Biochemist: The target is a cupin domain-containing protein from Microbacteriaceae: MNDGQGTAAISIIEDVRAGSPLPAEGMGHATVLAHPDVRIVVLSFAAGHILPGHSAPFPLLMQALDGELVVRTAEQEIALRPGAVLRLDAALRHEVEAVIDSRLMLTLMTKK

The starting antibody Fv, numbered sequentially along each chain, is: VH: EVQLQQSGTVLARPGASVKMSCEASGYLPFPADIHWVKQRPGQGLEWIGAIHTSNGITSYIQKFKGKAKLTAVTSTTSVYMELSSLTNEDSAVYYCTLTDEISMNEYWGQGTLVTVSA VL: EIVLTQSPVTLSVTPGDSVSLSCRASRDIDVDLHWFQQTSHESPRLLIKYVDFLDSGIPSRFSGSGSGTDFTLSINSVETEDFGMYFCQQSYQIPHTFGGGTKLEIK

In silico complex, binder last:
């Protein structure tokens, strides 16, 4: 939710994984930060779970916090492991599969 | 596919309160907010307020502060709106909507008709 | 509160015509502008989010443009199911206000 009002000049999230427990099956999620220009969500995947194809209207960064995921687009299949950053253009369709139990941080850049 | 199911038509008297529900079903992969919108017959759309389903944080347009109360059932995508001190001005269709925080896909309920008459 | 002004109020066209609907914001709202369709007393349906991203399942004859204060919804070759009301909404700040609507009707 983008309400158009600024917040404090500094925001800190001490531990982005807090509140995002790994589920026994499927996936969970938690909003970590919601600011007018950026939104951060953590998705928690049980091994083998597939987040079906979707897209976002803004550019998106993806980072594995732990585990291992595969990100698939029409053109590529990309292994995503902790330490890597994947950037997707706005509107690019993609699917995400967890190879093992994984937590994925999504950063959505919501301002032009 | 996510679907929003709203509770049925309400006939109420002036001064009463009404509580209506909005329940999301289907797969919801991302965090979401549920918003409420009022539409009186032959008129446009009026935003009432919103509630985040996971943490219960609410916001309201000033006109509806003290008039509408949004609550959520913990761990679900079910929310309620209570309207108090009903008048004829409250006769309208009330929609709930859900916006996915990442894809920005938006889903609308079928609406709840509220009719307030003496 | 941000006021959205839609024009024209009513637009009469024949199926096959191409049309543009205008929404003007009372202040700069960046790209936080969305378009909805409402036909036959059903729930409004999101057409376009954030100016120019079509919602899932919306035909490509719908498109949007603009930024800041001036926004346009375009329909290329109007079809019979397109007649009805069109609303813009801003999500730049609470309250998330709507425009007054444009009625698209058959000539």

Structural biologist: All structures and outcomes here are computed, not measured in experiments.

Biochemist: What happens with heavy-chain Y27→V and light-chain D32→Y?

Structural biologist: Predicted binding is much weaker. In the starting baseline, heavy-chain Y27 hydrogen-bonds to target H49 and rests against target P52, while light-chain D32 hydrogen-bonds to target N2. Valine lacks tyrosine's reach and hydroxyl, which may matter, but the mutant has no reliable pose to inspect.

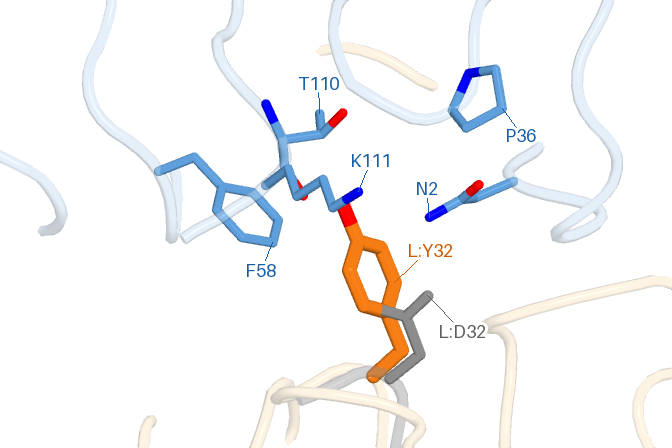
Light-chain D32→Y, overlaid on the baseline pose near target N2, P36 and T110, with the old side chain gray, the new one orange and target residues blue. Only one of the repeated predictions is pictured each time, with dashes for its possible hydrogen bonds; the text goes by what most predictions agree on, which may be fewer bonds.

Biochemist: And heavy-chain Y27→L with light-chain I94→R?

Structural biologist: That is computed to be very unfavorable, and the binding geometry is uncertain. Leucine cannot supply the hydrogen bond to target H49 either. Light-chain I94 lies against target D3, so arginine might seem a natural partner, but any benefit fails to rescue this mutant.

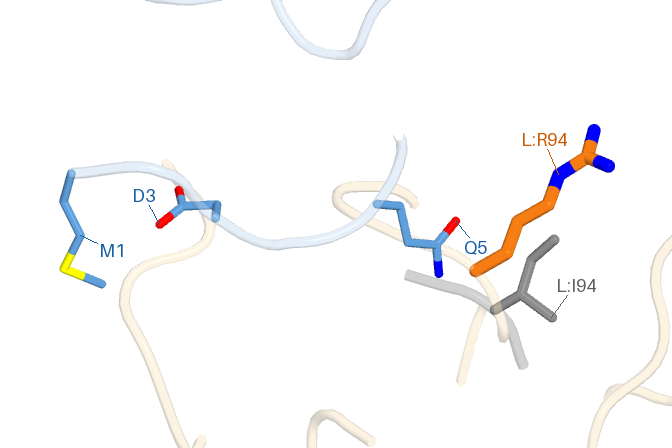
Light-chain I94→R with target M1, D3 and Q5.

Biochemist: How do light-chain D30→L and Y50→F fare?

Structural biologist: They are predicted to weaken binding greatly, leaving no dependable pose. Light-chain D30 only grazes target K111 and K112, though its negative charge may suit those lysines. Light-chain Y50 sits against target P57 and F58, and phenylalanine keeps its ring but drops the hydroxyl.

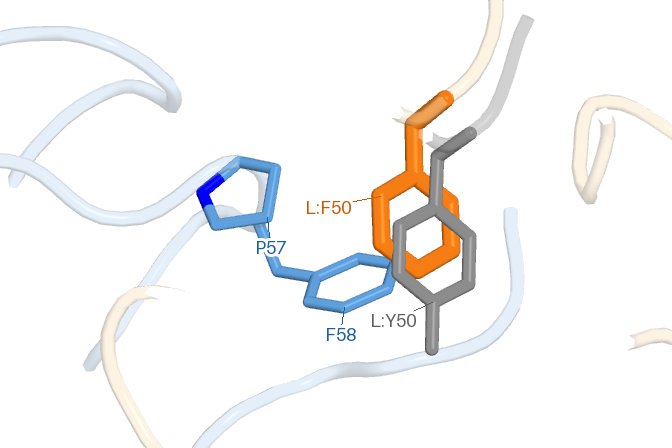
Light-chain Y50→F with target P57 and F58.

Biochemist: Suppose light-chain Y50→F is paired with D30→W?

Structural biologist: Again predicted binding is far weaker, with no trustworthy placement. Both mutants remove the same charge and the same hydroxyl, so either loss could be responsible.

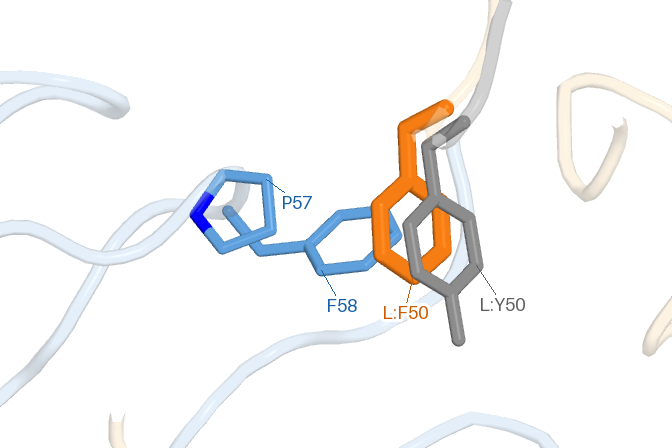
Light-chain Y50→F, overlaid on the baseline pose beside target P57 and F58.

Biochemist: What about heavy-chain F30→L and I102→L?

Structural biologist: The pair is computed to be unfavorable. In the baseline, heavy-chain F30 nestles against target L43, L51, H54 and L106, and heavy-chain I102 against target V41, L106 and L108. Leucine keeps both positions hydrophobic, so shape may matter on this greasy surface, though the mutant's pose is too uncertain to show how.

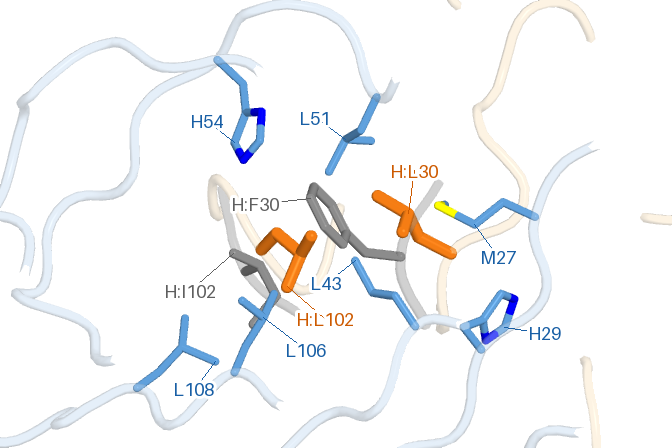
Heavy-chain F30→L and I102→L with target L43, L51, H54, L106 and L108.

Biochemist: And heavy-chain F30→L with D33→W?

Structural biologist: This is predicted to weaken binding sharply, and no convincing pose emerges. The aromatic ring at heavy-chain 30 is gone again, while heavy-chain D33, which touches target M1, becomes much bulkier. Their effects cannot be separated here.

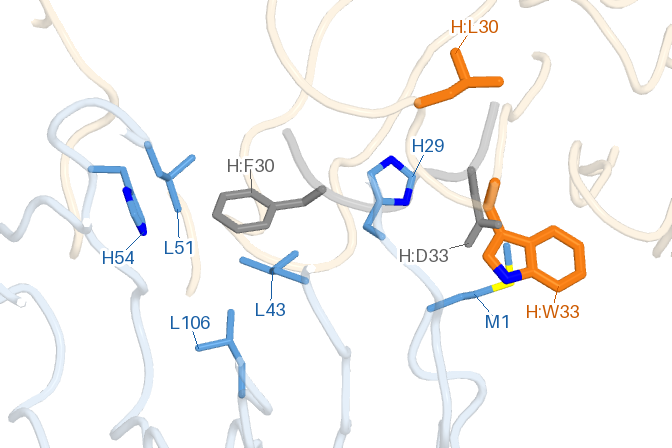
Heavy-chain F30→L and D33→W, overlaid on the baseline pose near target M1, L43, L51 and H54.

Biochemist: What do heavy-chain F30→N and S59→D do?

Structural biologist: Predicted binding is much weaker, with the pose unresolved. Heavy-chain S59 has no persistent target contact, so suspicion falls on position 30, where a small polar amide would be a poor match for the target's leucines.

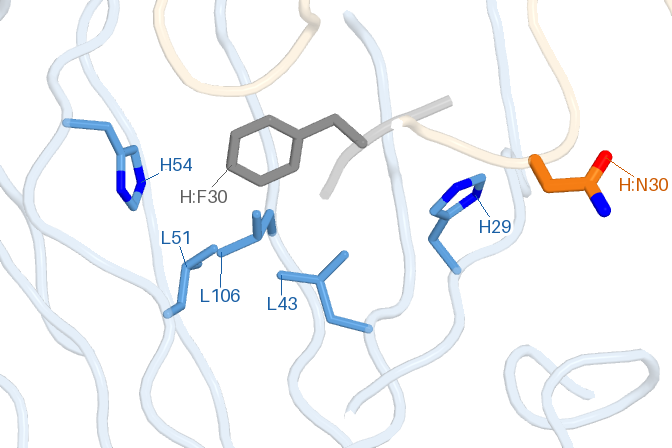
Heavy-chain F30→N, overlaid on the baseline pose among target L43, L51, H54 and L106.

Biochemist: How about heavy-chain I102→V with light-chain D32→H?

Structural biologist: Predicted binding is much stronger, and this becomes the baseline. The smaller valine keeps target V41 and L106 but lets go of L108. Light-chain H32 trades the hydrogen bond to target N2 for bonds to the backbone of target P36 and T110, and leans on P36.

Elsewhere, heavy-chain M104 reaches target F58, light-chain D30 settles against target K111, and light-chain D52 forms a salt bridge with target K112. The light chain seems better anchored, although neither mutation can take sole credit.

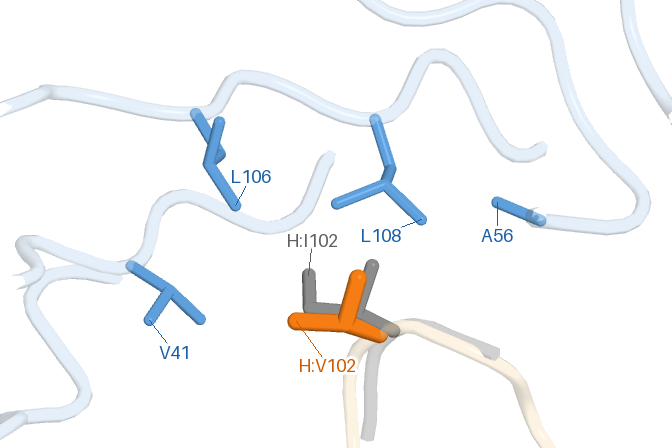
Heavy-chain I102→V with target V41, L106 and L108.

Biochemist: From there, what about light-chain Y50→D and S91→D?

Structural biologist: They are computed to be highly unfavorable. Light-chain 50 gives up its packing on target P57 and F58 for a backbone hydrogen bond with target K112. Light-chain 91, previously without a stable contact, now puts negative charge near target D3, probably a repulsion. The pose shifts, and despite new contacts with target H29 and L43, heavy-chain Y27 loses target P52 and heavy-chain P29 loses target M27 and L51.

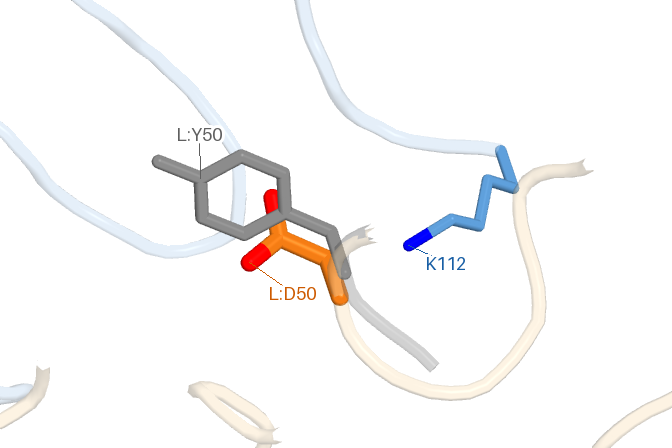
Light-chain Y50→D near target K112, with the baseline binder overlaid on the mutant's pose.

Biochemist: And heavy-chain S54→D with G56→L?

Structural biologist: These are predicted to strengthen binding, and both are carried forward. Neither position engages the target consistently beforehand. Now heavy-chain D54 hydrogen-bonds to target H29, whose imidazole is a good partner for a carboxylate, and light-chain H96 gains a hydrogen bond to target D3. Heavy-chain L56 still makes no lasting contact, so the aspartate is the likelier contributor.

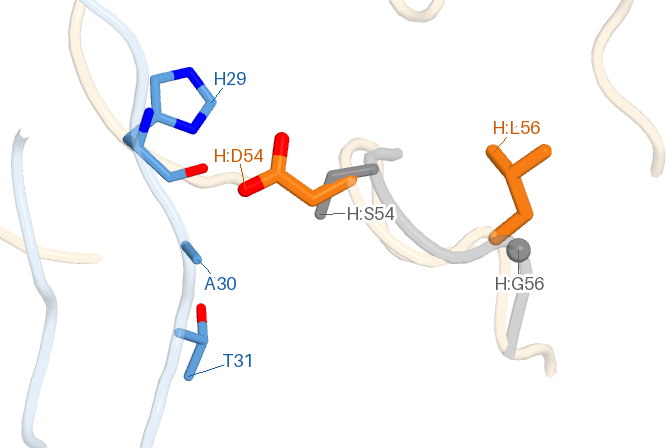
Heavy-chain S54→D and G56→L with target H29, A30 and T31.

Biochemist: What if heavy-chain V102→I restores the isoleucine, alongside light-chain S91→R?

Structural biologist: Predicted binding is weaker. Isoleucine touches target V41 and L106 just as valine does, so its extra carbon adds no new partner. Light-chain S91 brushes target D3, but arginine forms no stable contact there despite its opposite charge. The contacts don't clearly explain the decline.

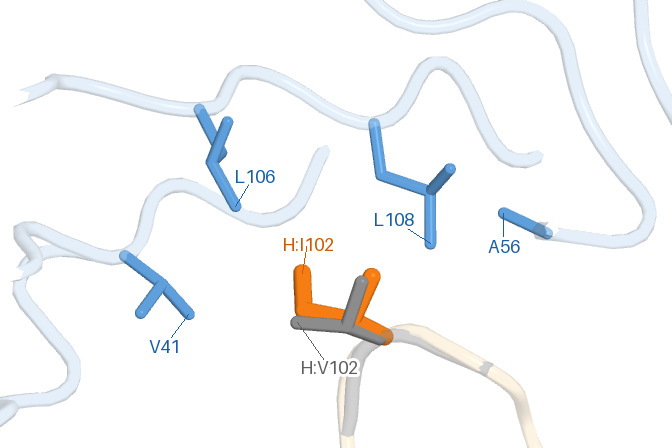
Heavy-chain V102→I with target V41, L106 and L108.

Biochemist: How do heavy-chain L28→I and F30→Y compare with the baseline?

Structural biologist: They are computed to be very unfavorable. Heavy-chain 28 skims target H29 either way. Tyrosine keeps the packing on target L43, L51 and H54 and adds a hydrogen bond to that histidine, while heavy-chain V102 picks up target L108. None of that accounts for the loss. Burying a hydroxyl among leucines could be costly, or the β-branched isoleucine could strain the loop.

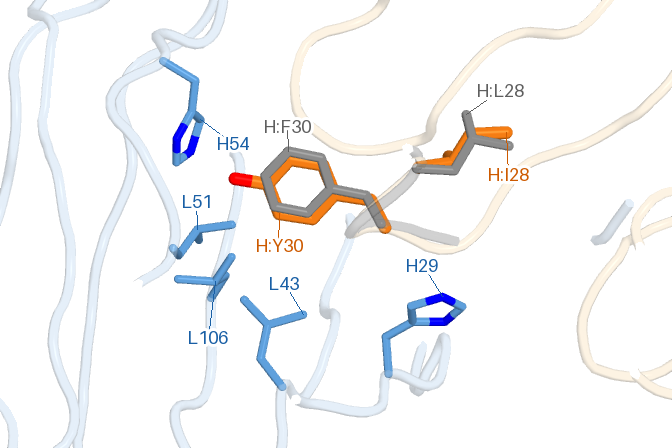
Heavy-chain L28→I and F30→Y with target H29, L43, L51 and H54.

Biochemist: And light-chain D30→G with V31→I?

Structural biologist: That is predicted to weaken binding. In this baseline, light-chain D30 lies against target K111, forms a salt bridge with it and hydrogen-bonds to the backbone of target K112. Glycine loses all of this. Light-chain 31 contacts target F58 and K112 as either valine or isoleucine, so the missing aspartate is the more plausible cause.

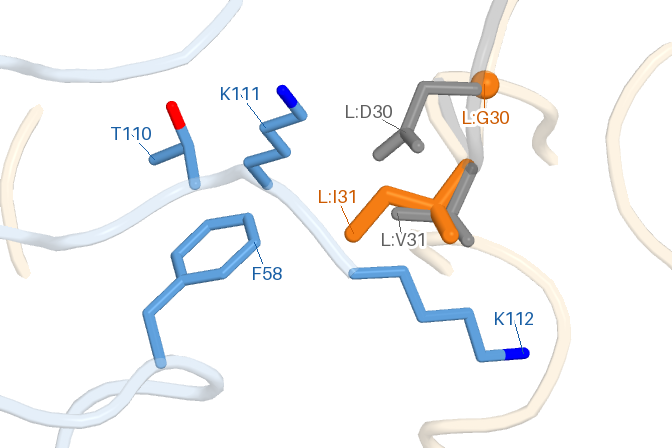
Light-chain D30→G and V31→I with target F58, K111 and K112.

Biochemist: What comes of light-chain Y50→K and Q93→H?

Structural biologist: Predicted binding is far weaker. Lysine exchanges the ring's contact with target F58 for a hydrogen bond to the target T110 backbone, and light-chain 93 loses its faint touch on target G4. Heavy-chain F30 gains a backbone hydrogen bond with target H29, but heavy-chain Y27, P29 and V102 lose target P52, M27 and V41, respectively. The new polar contacts apparently cannot replace that packing.

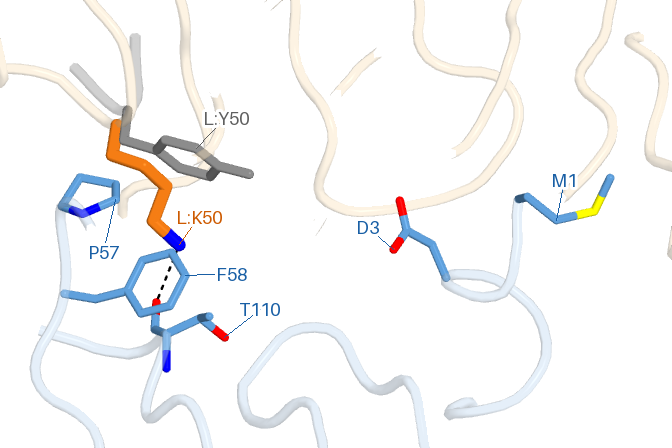
Light-chain Y50→K with target P57, F58 and T110.

Biochemist: And light-chain Y50→K with D30→A?

Structural biologist: This too is computed to be strongly unfavorable, with no credible pose. Alanine cannot make the salt bridge to target K111, and lysine removes the ring beside target F58. Adding positive charge and removing negative charge near the target's terminal lysines may compound the damage.

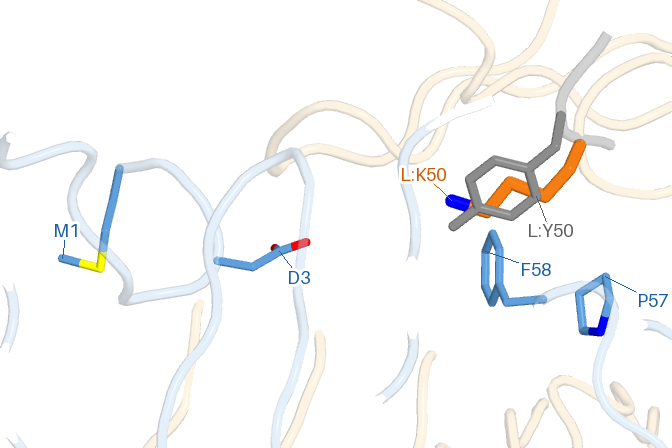
Light-chain Y50→K with target P57 and F58.

Biochemist: What about heavy-chain D33→W with T53→L?

Structural biologist: Predicted binding is stronger, so both join the baseline. Heavy-chain 33 moves from target M1 to target D3, where tryptophan offers a broad surface and removes a negative charge near an acidic residue. Heavy-chain 53 has no regular target contact before or after.

Heavy-chain S103 gains a hydrogen bond to the target S55 backbone, while heavy-chain H52 loses its bond to target T31 and light-chain H32 its packing on target P36. The same tryptophan fared badly alongside heavy-chain F30→L, which suggests that its partner mutation or the earlier baseline was the problem.

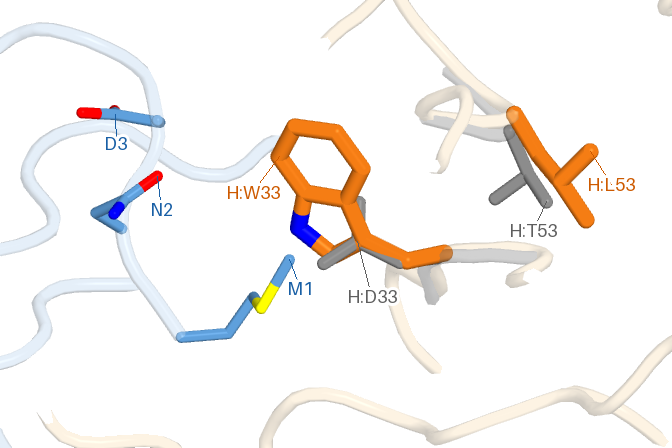
Heavy-chain D33→W and T53→L with target M1, N2 and D3.

Biochemist: Which design comes out best overall?

Structural biologist: That one, with a confidently modelled interface and predicted binding much stronger than at the start. It carries heavy-chain D33→W, T53→L, S54→D, G56→L and I102→V, plus light-chain D32→H: VH: EVQLQQSGTVLARPGASVKMSCEASGYLPFPAWIHWVKQRPGQGLEWIGAIHLDNLITSYIQKFKGKAKLTAVTSTTSVYMELSSLTNEDSAVYYCTLTDEVSMNEYWGQGTLVTVSA VL: EIVLTQSPVTLSVTPGDSVSLSCRASRDIDVHLHWFQQTSHESPRLLIKYVDFLDSGIPSRFSGSGSGTDFTLSINSVETEDFGMYFCQQSYQIPHTFGGGTKLEIK

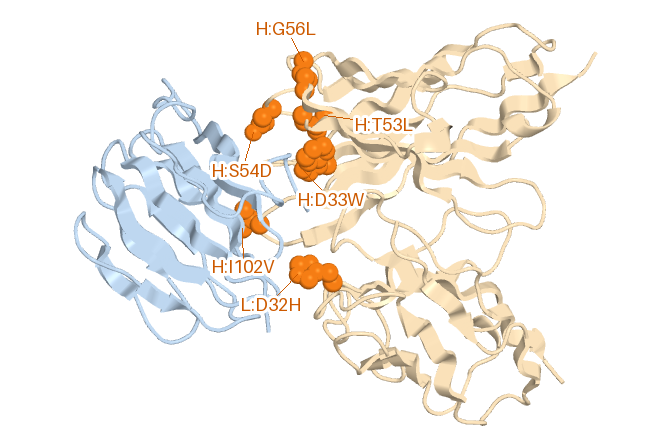
The final complex, with the target pale blue, the binder pale orange and side chains that differ from the start as orange spheres.

Biochemist: So what does this target want from a binder?

Structural biologist: The predictions favor hydrophobic packing on its strands: heavy-chain F30 against target L43, L51 and H54, flanked by heavy-chain P29 and P31, and a compact valine at heavy-chain 102 against target V41 and L106. They also favor rings at the loops, with heavy-chain Y27 on target P52, heavy-chain W33 on target D3, and light-chain Y50 on target P57 and F58.

The favored polar contacts include heavy-chain D54 with target H29, heavy-chain E101 with target T31 and R39, and light-chain H32 with the backbone of target P36 and T110. Aspartates at light-chain 30 and 52 complement target K111 and K112.

The predictions argue against replacing heavy-chain Y27 or F30, or light-chain D30 or Y50, even conservatively, and against either aspartate or arginine at light-chain 91. Because every mutant changes two positions, these preferences for individual residues remain inferences.